Student: The target is LPS 3-alpha-galactosyltransferase from Rhodobacterales: MQELVSMVSHPVKIAFVTDRGYLRPTLVAMWSLLEHLSRPAEVHFWGDDLSEADWQAVSRVAAIRPDCRLITKALGAAELGAFSWESTYITAAAMGRLFLPRHVAGRILYVDGDTIIRGDVAPLFDLDLGGALIGAVRDDPTAKQMVKRGRGRKLRPAAVERVDGIAAYTDPARYFNSGVLLLDCDRIRATPGLLDQLEDVSAASAFAMGDQDHLNAIFANRTHLLNPAWNASWARAGLQRDLSRALGAEADELAPLPDTIIHFHGPRKPWLAPRRDLWNKTARATLSYRRQLRRYLRAFPDLAPPAKG

The starting design is a 68-residue minibinder: MEIEVEVDVNRARGRILVVLRDDDGILIYDVKDTPENRRDVEAIVAEARLMAAEDGKEFRLERRVRDR

Backbone model:
């Protein structure tokens, strides 16, 4: 018994940030993560405009694991600021991830709500980030443009403008997606001025891609690029690794790991109820999401689904 | 209800059409007939079969091969 107790793994830390409109997708993501996790969890669940019933739903889903410690935070003016975006593409609640390093000790994994997890994320907590302050996966759309340009292909004018804009603050070949972030919160807090810079929501909102551009500017040359398996664009990490290989990635980024965190980025979400869809490159991932959603609804039949259009 | 999957391989056109029907609607997968895409087709079929079992629904699979 003594040796068994001494071998108990320390908790891993996971963060989700949501508002009421994204609550159910975020709970589906959290449930899928907890289902596969090999270690105890400390879950930071941050929410804007969640009702008491919504917070109860969060607690119920987290309780699937008796070894899950749930830490909740209602987002306020400090995180959301005074700005109001009318764009449905980038929500003010998305800015909440910028505040994690002030409030969390150690390493934390942030995950967007438009994901499902199909494997154990614990290995991310054993990675050596070297001198980097964060880990993130190359942004698939930006990597595609950089590979095209590196091969002498002509880019559309809008893509040239986008890539050149990124080049003003970071290497576009290393531009990362902010939907999955591995954060060394202790080292971020210890870096002079970095918290204040990171938490400048006004600066973040001035970027075309909001929090994502802001994070890329701040963590330029401070990011460890992760294997695409940990942020697999519509479950096609293999194609992402082909892009990474063309951009000179090292062997660790290229290992043929299974699609573990599947990210459904973009405006067309897999939980929308289309009458008829032609989703050639996205069909397999969409089916996987719908299966996970059905499993979630069977496990929690009394939880209300979010409002839909 | 049941989950129905139709897989139509058109050799003359070099394409595979997959149609999945269930309570959520219709999902269509229309791709070139390549080894990578055949693997994706089989992954779709496998996932649909698991989904049917988990839902307690019947699973129905039709496969057709056309040379014209």
């Amino acid at each position: 018994m003594q040796e068994l107790v001494s071998m108990v793994s320390h908790p891993v830390k996971i963060a989700f940030v949501t508002d009421r409109g994204y609550l159910r997708p975020t709970l589906v993501a959290m449930w899928s993560l907890l289902e596969h996790l090999s270690r105890p969890a400390e879950v930071h669940f941050w929410g804007d405009d969640l009702s008491e019933a919504d917070w109860q739903a969060v607690s119920r889903v987290a309780a699937i694991r008796p070894d899950c410690r749930l830490i909740t935070k209602a987002l306020g003016a400090a995180e959301l600021g005074a700005f109001s975006w009318e764009s449905t593409y980038i929500t003010a609640a998305a800015m909440g991830r910028l505040f994690l390093p002030r409030h969390v000790a150690g390493r934390i994994l942030y995950v967007d709500g438009d994901t499902i997890i199909r494997g154990d994320v614990a290995p991310l907590f054993d990675l050596d980030l070297g001198g980097a302050l964060i880990g993130a996966v190359r942004d698939d759309p930006t990597a595609k443009q950089m590979v095209k340009r590196g091969r002498g292909r002509k880019l559309r004018p809008a893509a040239v403008e986008r890539v050149d804009g990124i080049a003003a603050y970071t290497d576009p070949a290393r531009y990362f997606n902010s939907g999955v972030l591995l954060l060394d919160c202790d080292r971020i807090r210890a870096t002079p001025g970095l918290l204040d810079q990171l938490e400048d929501v006004s600066a973040a909102s001035a970027f075309a891609m909001g929090d994502q551009d802001h994070l890329n500017a701040i963590f330029a040359n401070r990011t460890h690029l992760l294997n695409p398996a940990w942020n697999a664009s519509w479950a096609r990490a293999g194609l992402q690794r082909d892009l990474s290989r063309a951009l000179g990635a090292e062997a660790d980024e290229l290992a043929p790991l299974p699609d573990t965190i599947i990210h459904f980025h973009g405006p067309r979400k897999p939980w929308l109820a289309p009458r008829r869809d032609l989703w050639n490159k996205t069909a397999r991932a969409t089916l996987s999401y719908r299966r996970q959603l059905r499993r979630y609804l069977r496990a929690f039949p009394d939880l209300a689904p979010p409002a839909k259009g | 209800m049941e989950i129905e999957v139709e897989v139509d391989v058109n050799r003359a056109r070099g394409r595979i059409l997959v149609v999945l029907r269930d309570d959520d609607g219709i999902l269509i997968y229309d791709v070139k007939d390549t080894p990578e895409n055949r693997r994706d087709v089989e992954a779709i079929v496998a996932e649909a079969r698991l989904m049917a079992a988990e839902d307690g629904k019947e699973f129905r699979l039709e496969r057709r091969v056309r040379d014209r």

Where do they meet?

Tutor: The binder's first helix and third strand lie against an arginine-rich target helix, around L287, and the loop preceding it. Residues numbered above 100 here are the target's, and the rest are the binder's. All structures and outcomes are computed, not measured, and real binding may differ. Each candidate is compared with its parent, the best design so far.

Student: L50 rests against R291, and M51 against L287, R291 and R294. What does L50D+M51S do?

Tutor: It underperforms in silico, so the starting design remains the parent. No reliable binding arrangement emerges. Losing nonpolar cover for L287 and the arginine stems may be the cause, but the mutations cannot be judged separately.

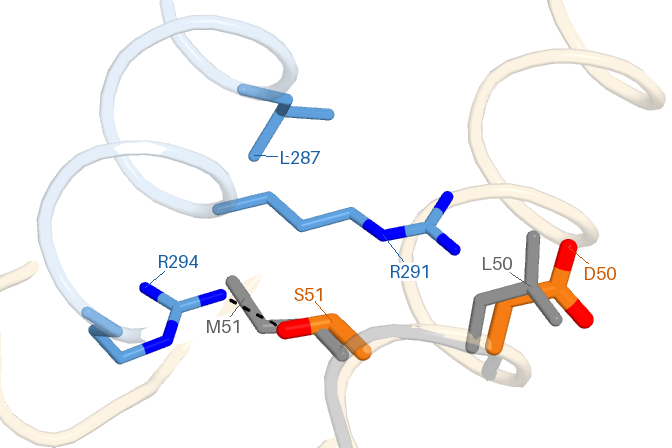
L50D+M51S beside target L287, R291 and R294, with old side chains gray, new ones orange and target residues blue. These views use one predicted model apiece and draw its polar contacts as dashes; the text follows the consensus of the predictions, so the two can differ.

Student: E36 has no stable partner, while E47 forms salt bridges with R118 and R291 and touches L287 and S288. How about E36V+E47D?

Tutor: The pair underperforms in silico and is dropped. Its placement is uncertain. Aspartate keeps the charge but is one carbon shorter, so it may not reach both arginines, though E36V could also contribute.

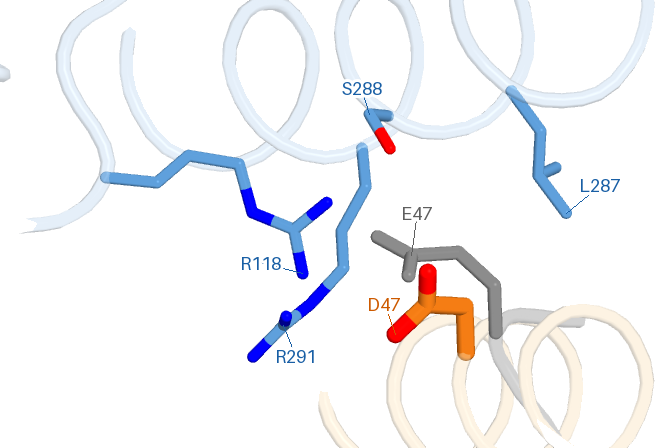
E47D with target R118, L287, S288 and R291.

Student: D55 pairs with R294 and R298. What happens with D55E?

Tutor: This candidate outperforms the parent in silico and replaces it. E55 makes the same salt bridges, so the contacts alone don't explain the gain. Perhaps the longer side chain reaches them with less strain.

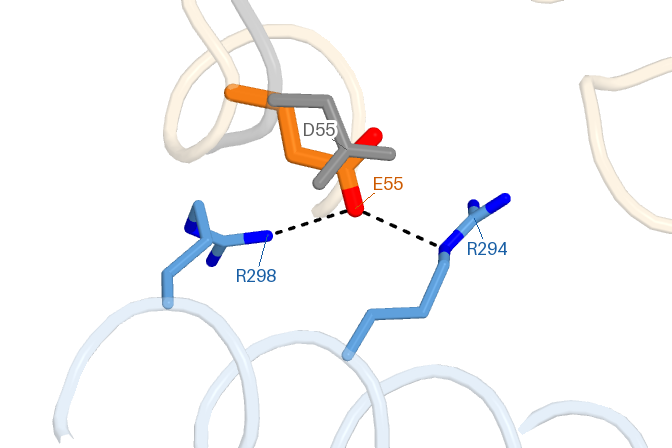
D55E with target R294 and R298.

Student: In this parent, Y29 lies against N280 and A283, and E54 pairs with R291 and R295. And Y29Q+E54D?

Tutor: In silico it outperforms, and both mutations carry forward. Q29 still touches A283, while D54 keeps the R291 salt bridge and now rests against R295. A slimmer polar residue may suit the target loop, but neither mutation is tested alone.

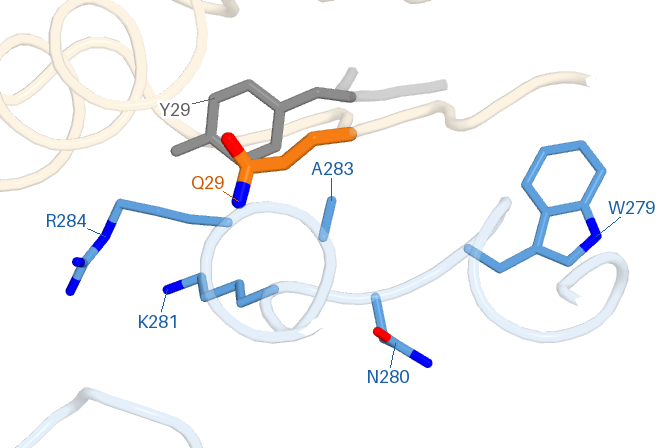
Y29Q near target W279, N280, K281, A283 and R284.

Student: I44 leans on R284, and E47 still bridges R118 and R291. What comes of I44W+E47V?

Tutor: It underperforms by a wide margin in silico, and the parent stays. The binder finds no dependable position. Valine cannot form the salt bridges, and tryptophan may crowd the space between the helices.

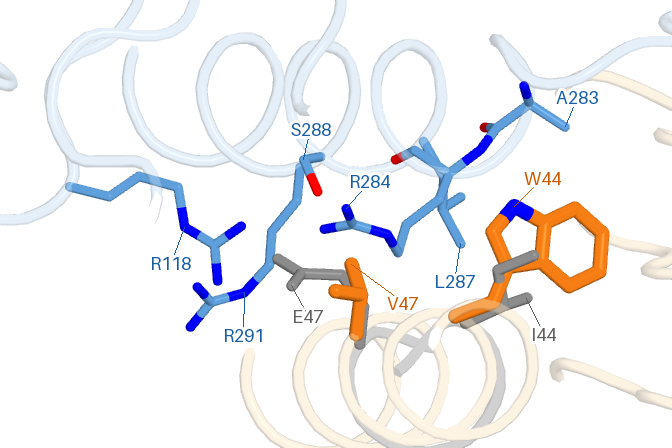
I44W+E47V among target R118, A283, R284, L287, S288 and R291.

Student: D22 pairs with R290 and R294, A43 and I44 touch R284, and E55 pairs with R294 and R298. How does D22A+A43I+I44V+E55M fare?

Tutor: The combination heavily underperforms in silico and is discarded. There is no trustworthy complex to inspect. Removing two acids from an arginine cluster is a plausible cause, although the altered fit around R284 could matter too.

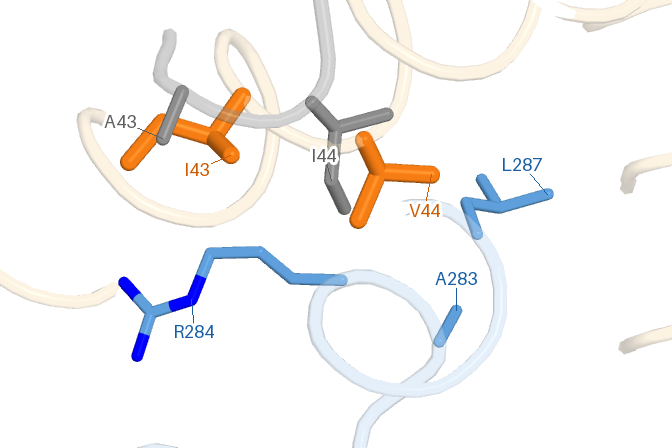
A43I+I44V beside target A283, R284 and L287.

Student: L20 touches L287, and E36 still lacks a steady partner. What about L20V+E36R?

Tutor: It outperforms in silico and becomes the parent. V20 retains L287, while R36 reaches another target helix, lying against L239 and forming a salt bridge with D242. Elsewhere, L27 gains T286, and Q29 touches K281 and hydrogen-bonds to the A283 backbone. A positive charge near D242 probably helps, though L20V may share the credit.

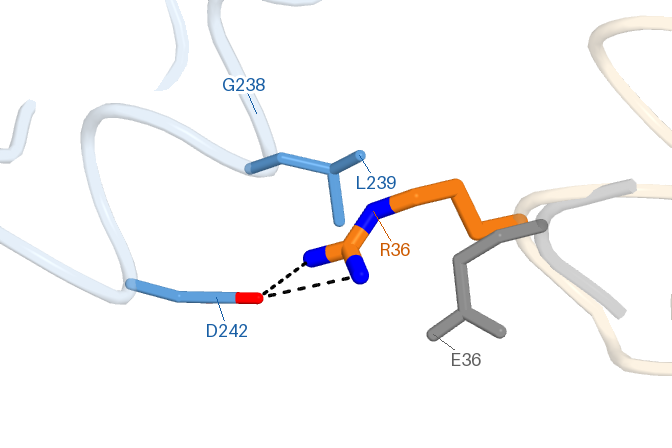
E36R with target G238, L239 and D242.

Student: L50 still sits against R291, and M51 against L287, R291 and R294. What does L50V+M51E give?

Tutor: A candidate that greatly underperforms in silico, leaving the parent in place. It cannot be positioned with confidence. Despite the nearby arginines, glutamate may be a poor cover for nonpolar L287, and valine is less favorable in a helix than leucine.

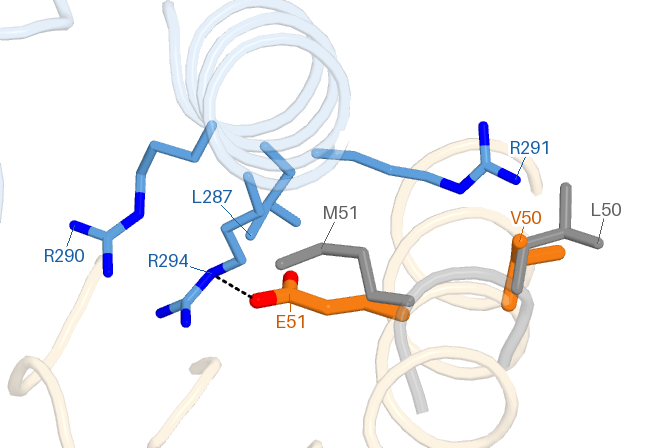
L50V+M51E facing target L287, R290, R291 and R294.

Student: With I44 on R284 and E55 bridging R294 and R298, how does I44V+E55Q compare?

Tutor: In silico it underperforms severely, and neither mutation stays. V44 touches A283 and R284, but Q55 only grazes its arginines. Q29 loses its hydrogen bond to A283, and D40 its packing against R284. Glutamine is about the size of glutamate, which suggests that the lost charge matters, although the smaller valine may also shift the interface.

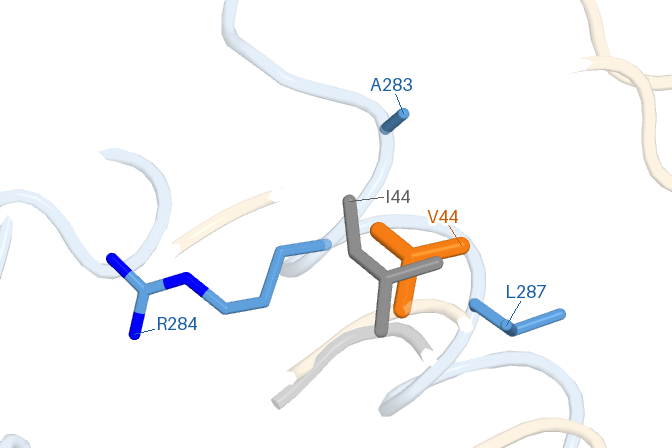
I44V beside target A283, R284 and L287.

Student: D22 pairs with R294, L27 touches T286, L287 and R290, R36 meets L239 and D242, and L50 meets R291. What of D22E+L27M+R36K+L50Y?

Tutor: This set underperforms sharply in silico and is set aside. No convincing complex is predicted. Every charge is preserved, so side-chain shape and reach probably matter, but no single mutation can be blamed.

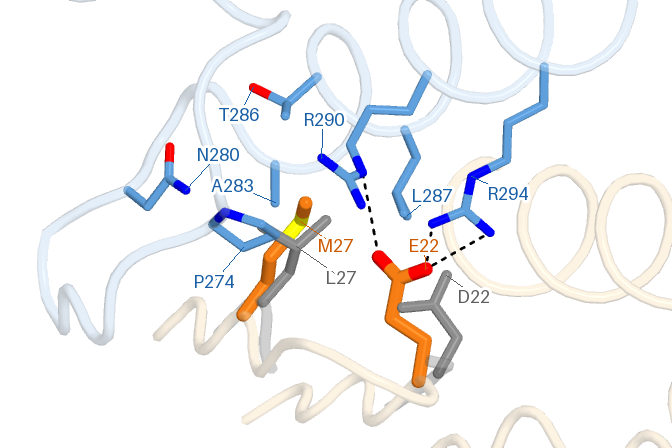
D22E+L27M with target P274, N280, A283, T286, L287, R290 and R294.

Student: D23 grazes R275, I26 makes backbone hydrogen bonds with R275 and D277, D30 touches W279, and L50 touches R291. And D23M+I26P+D30Y+L50A?

Tutor: Together they outperform in silico, giving a new parent. M23 lies against R294, and Y30 rests on L278 with a hydrogen bond between their backbones. P26, which has no amide hydrogen, loses the old bonds and only brushes P274 and R290, while D24 and G25 gain backbone hydrogen bonds to R290. A50 hardly reaches R291, and D54 leaves R295. The new loop and strand contacts seem to outweigh the losses, though individual contributions are unresolved.

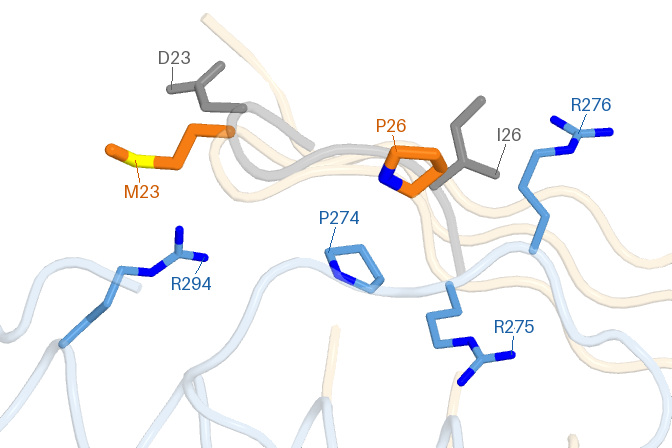
D23M+I26P near target P274, R275, R276 and R294.

Student: Q29 engages K281 and A283, R36 meets L239 and D242, A50 skims R291, and M51 touches L287, R290, R291 and R294. How does Q29I+R36N+A50W+M51E do?

Tutor: It underperforms by a long way in silico, so the parent holds. Its position is unresolved. The likely costs include Q29's hydrogen bond, R36's salt bridge and M51's nonpolar packing. Both candidates containing M51E fare very poorly, but each carries other mutations.

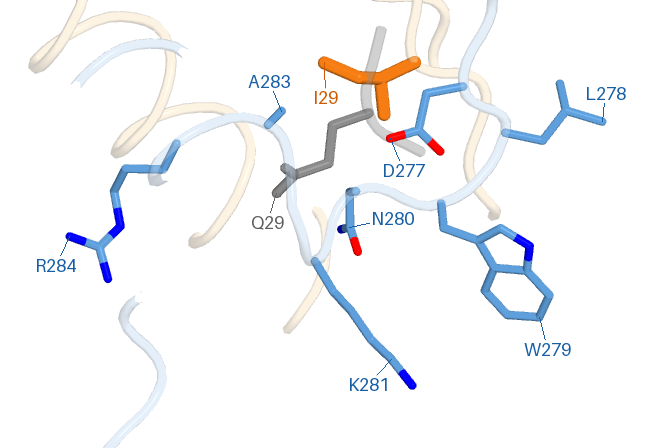
Q29I with target D277, L278, W279, N280, K281, A283 and R284.

Student: Y30 holds L278 through packing and a backbone bond, and I44 touches R284. What follows from Y30R+I44Y?

Tutor: The candidate underperforms in silico and is not kept. Y44 spreads across A283, R284 and L287, and I28 gains a backbone bond with N280. However, R30 has no lasting contact, and Q29 loses K281 and A283. Bulk at 44 may displace the strand, or arginine may suit L278 less well than an aromatic ring does.

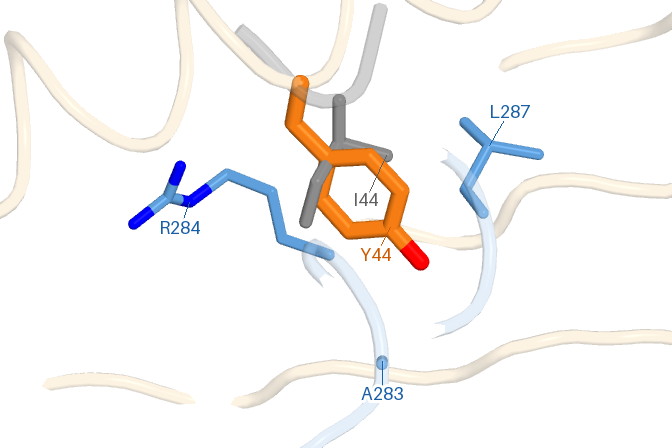
I44Y beside target A283, R284 and L287.

Student: Q29 touches K281 and bonds to the A283 backbone, while R36 meets L239 and D242. What if both revert, with Q29Y+R36E?

Tutor: In silico the reversal underperforms, so Q29 and R36 stay. Y29 touches A283 without the hydrogen bond, and E36 merely brushes L239, with no salt bridge. That fits the earlier gains involving these positions, without showing which matters more.

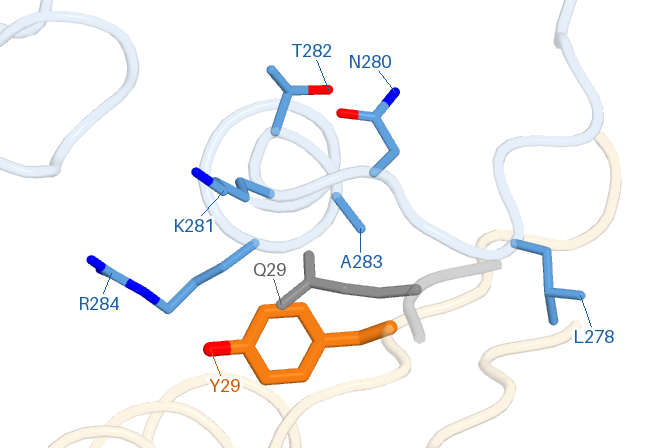
Q29Y near target L278, N280, K281, T282, A283 and R284.

Student: D22 pairs with R290 and R294, and D54 with R291. What is the result of D22K+D54E?

Tutor: It underperforms in silico, and the parent is unchanged. K22 has no stable partner, M23 moves from R294 to L287, and D24 and M51 lose their packing against R290. E54 keeps the salt bridge and adds contact with R295. Lysine facing arginines is the likelier problem, though D54E also undoes part of an earlier favorable pair.

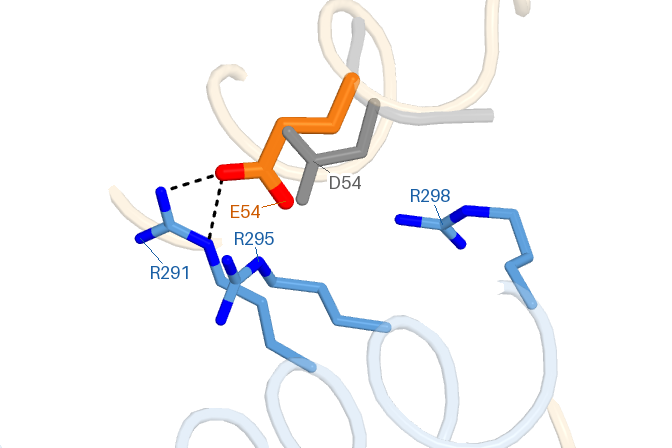
D54E with target R291, R295 and R298.

Student: Which design comes out best overall?

Tutor: The one carrying L20V+D23M+I26P+Y29Q+D30Y+E36R+L50A+E54D+D55E. It far outperforms the start in silico, and its interface is predicted with confidence. Its sequence is: MEIEVEVDVNRARGRILVVVRDMDGPLIQYVKDTPRNRRDVEAIVAEARAMAADEGKEFRLERRVRDR

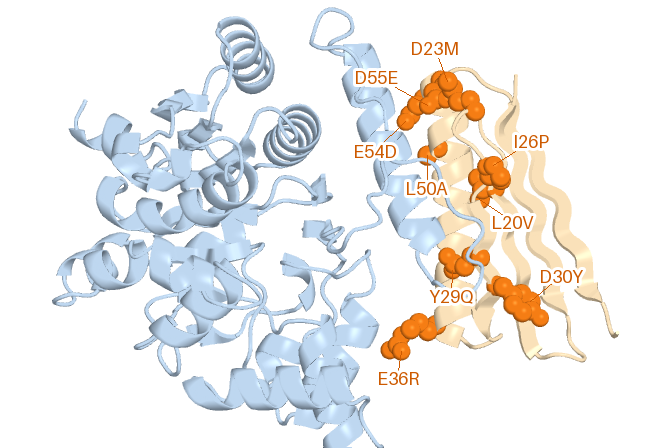
The whole final complex, with the target pale blue, the binder pale orange and side chains that differ from the start as orange spheres.

Student: So what does this target want from a binder?

Tutor: The predictions favor a nonpolar center ringed by acids. V20, L27 and M51 cover target L287, while I44 rests on R284. Around them, D40 pairs with R284, E47 with R118 and R291, D54 with R291, D22 with R290 and R294, and D24 with R294. At 55, facing R294 and R298, glutamate is favored over aspartate, the only preference isolated by a single mutation.

At the edges, the favored design has arginine at 36 for target D242, glutamine at 29 for the A283 backbone, tyrosine at 30 against L278, and a loop offering backbone hydrogen bonds to R290. Position 50 can be as small as alanine.

The warnings come from combined mutations and are less certain. The predictions lean against removing the acids at 22 and 55, shortening or neutralizing E47, making 51 polar or charged, and replacing I44 with either valine or a bulky aromatic.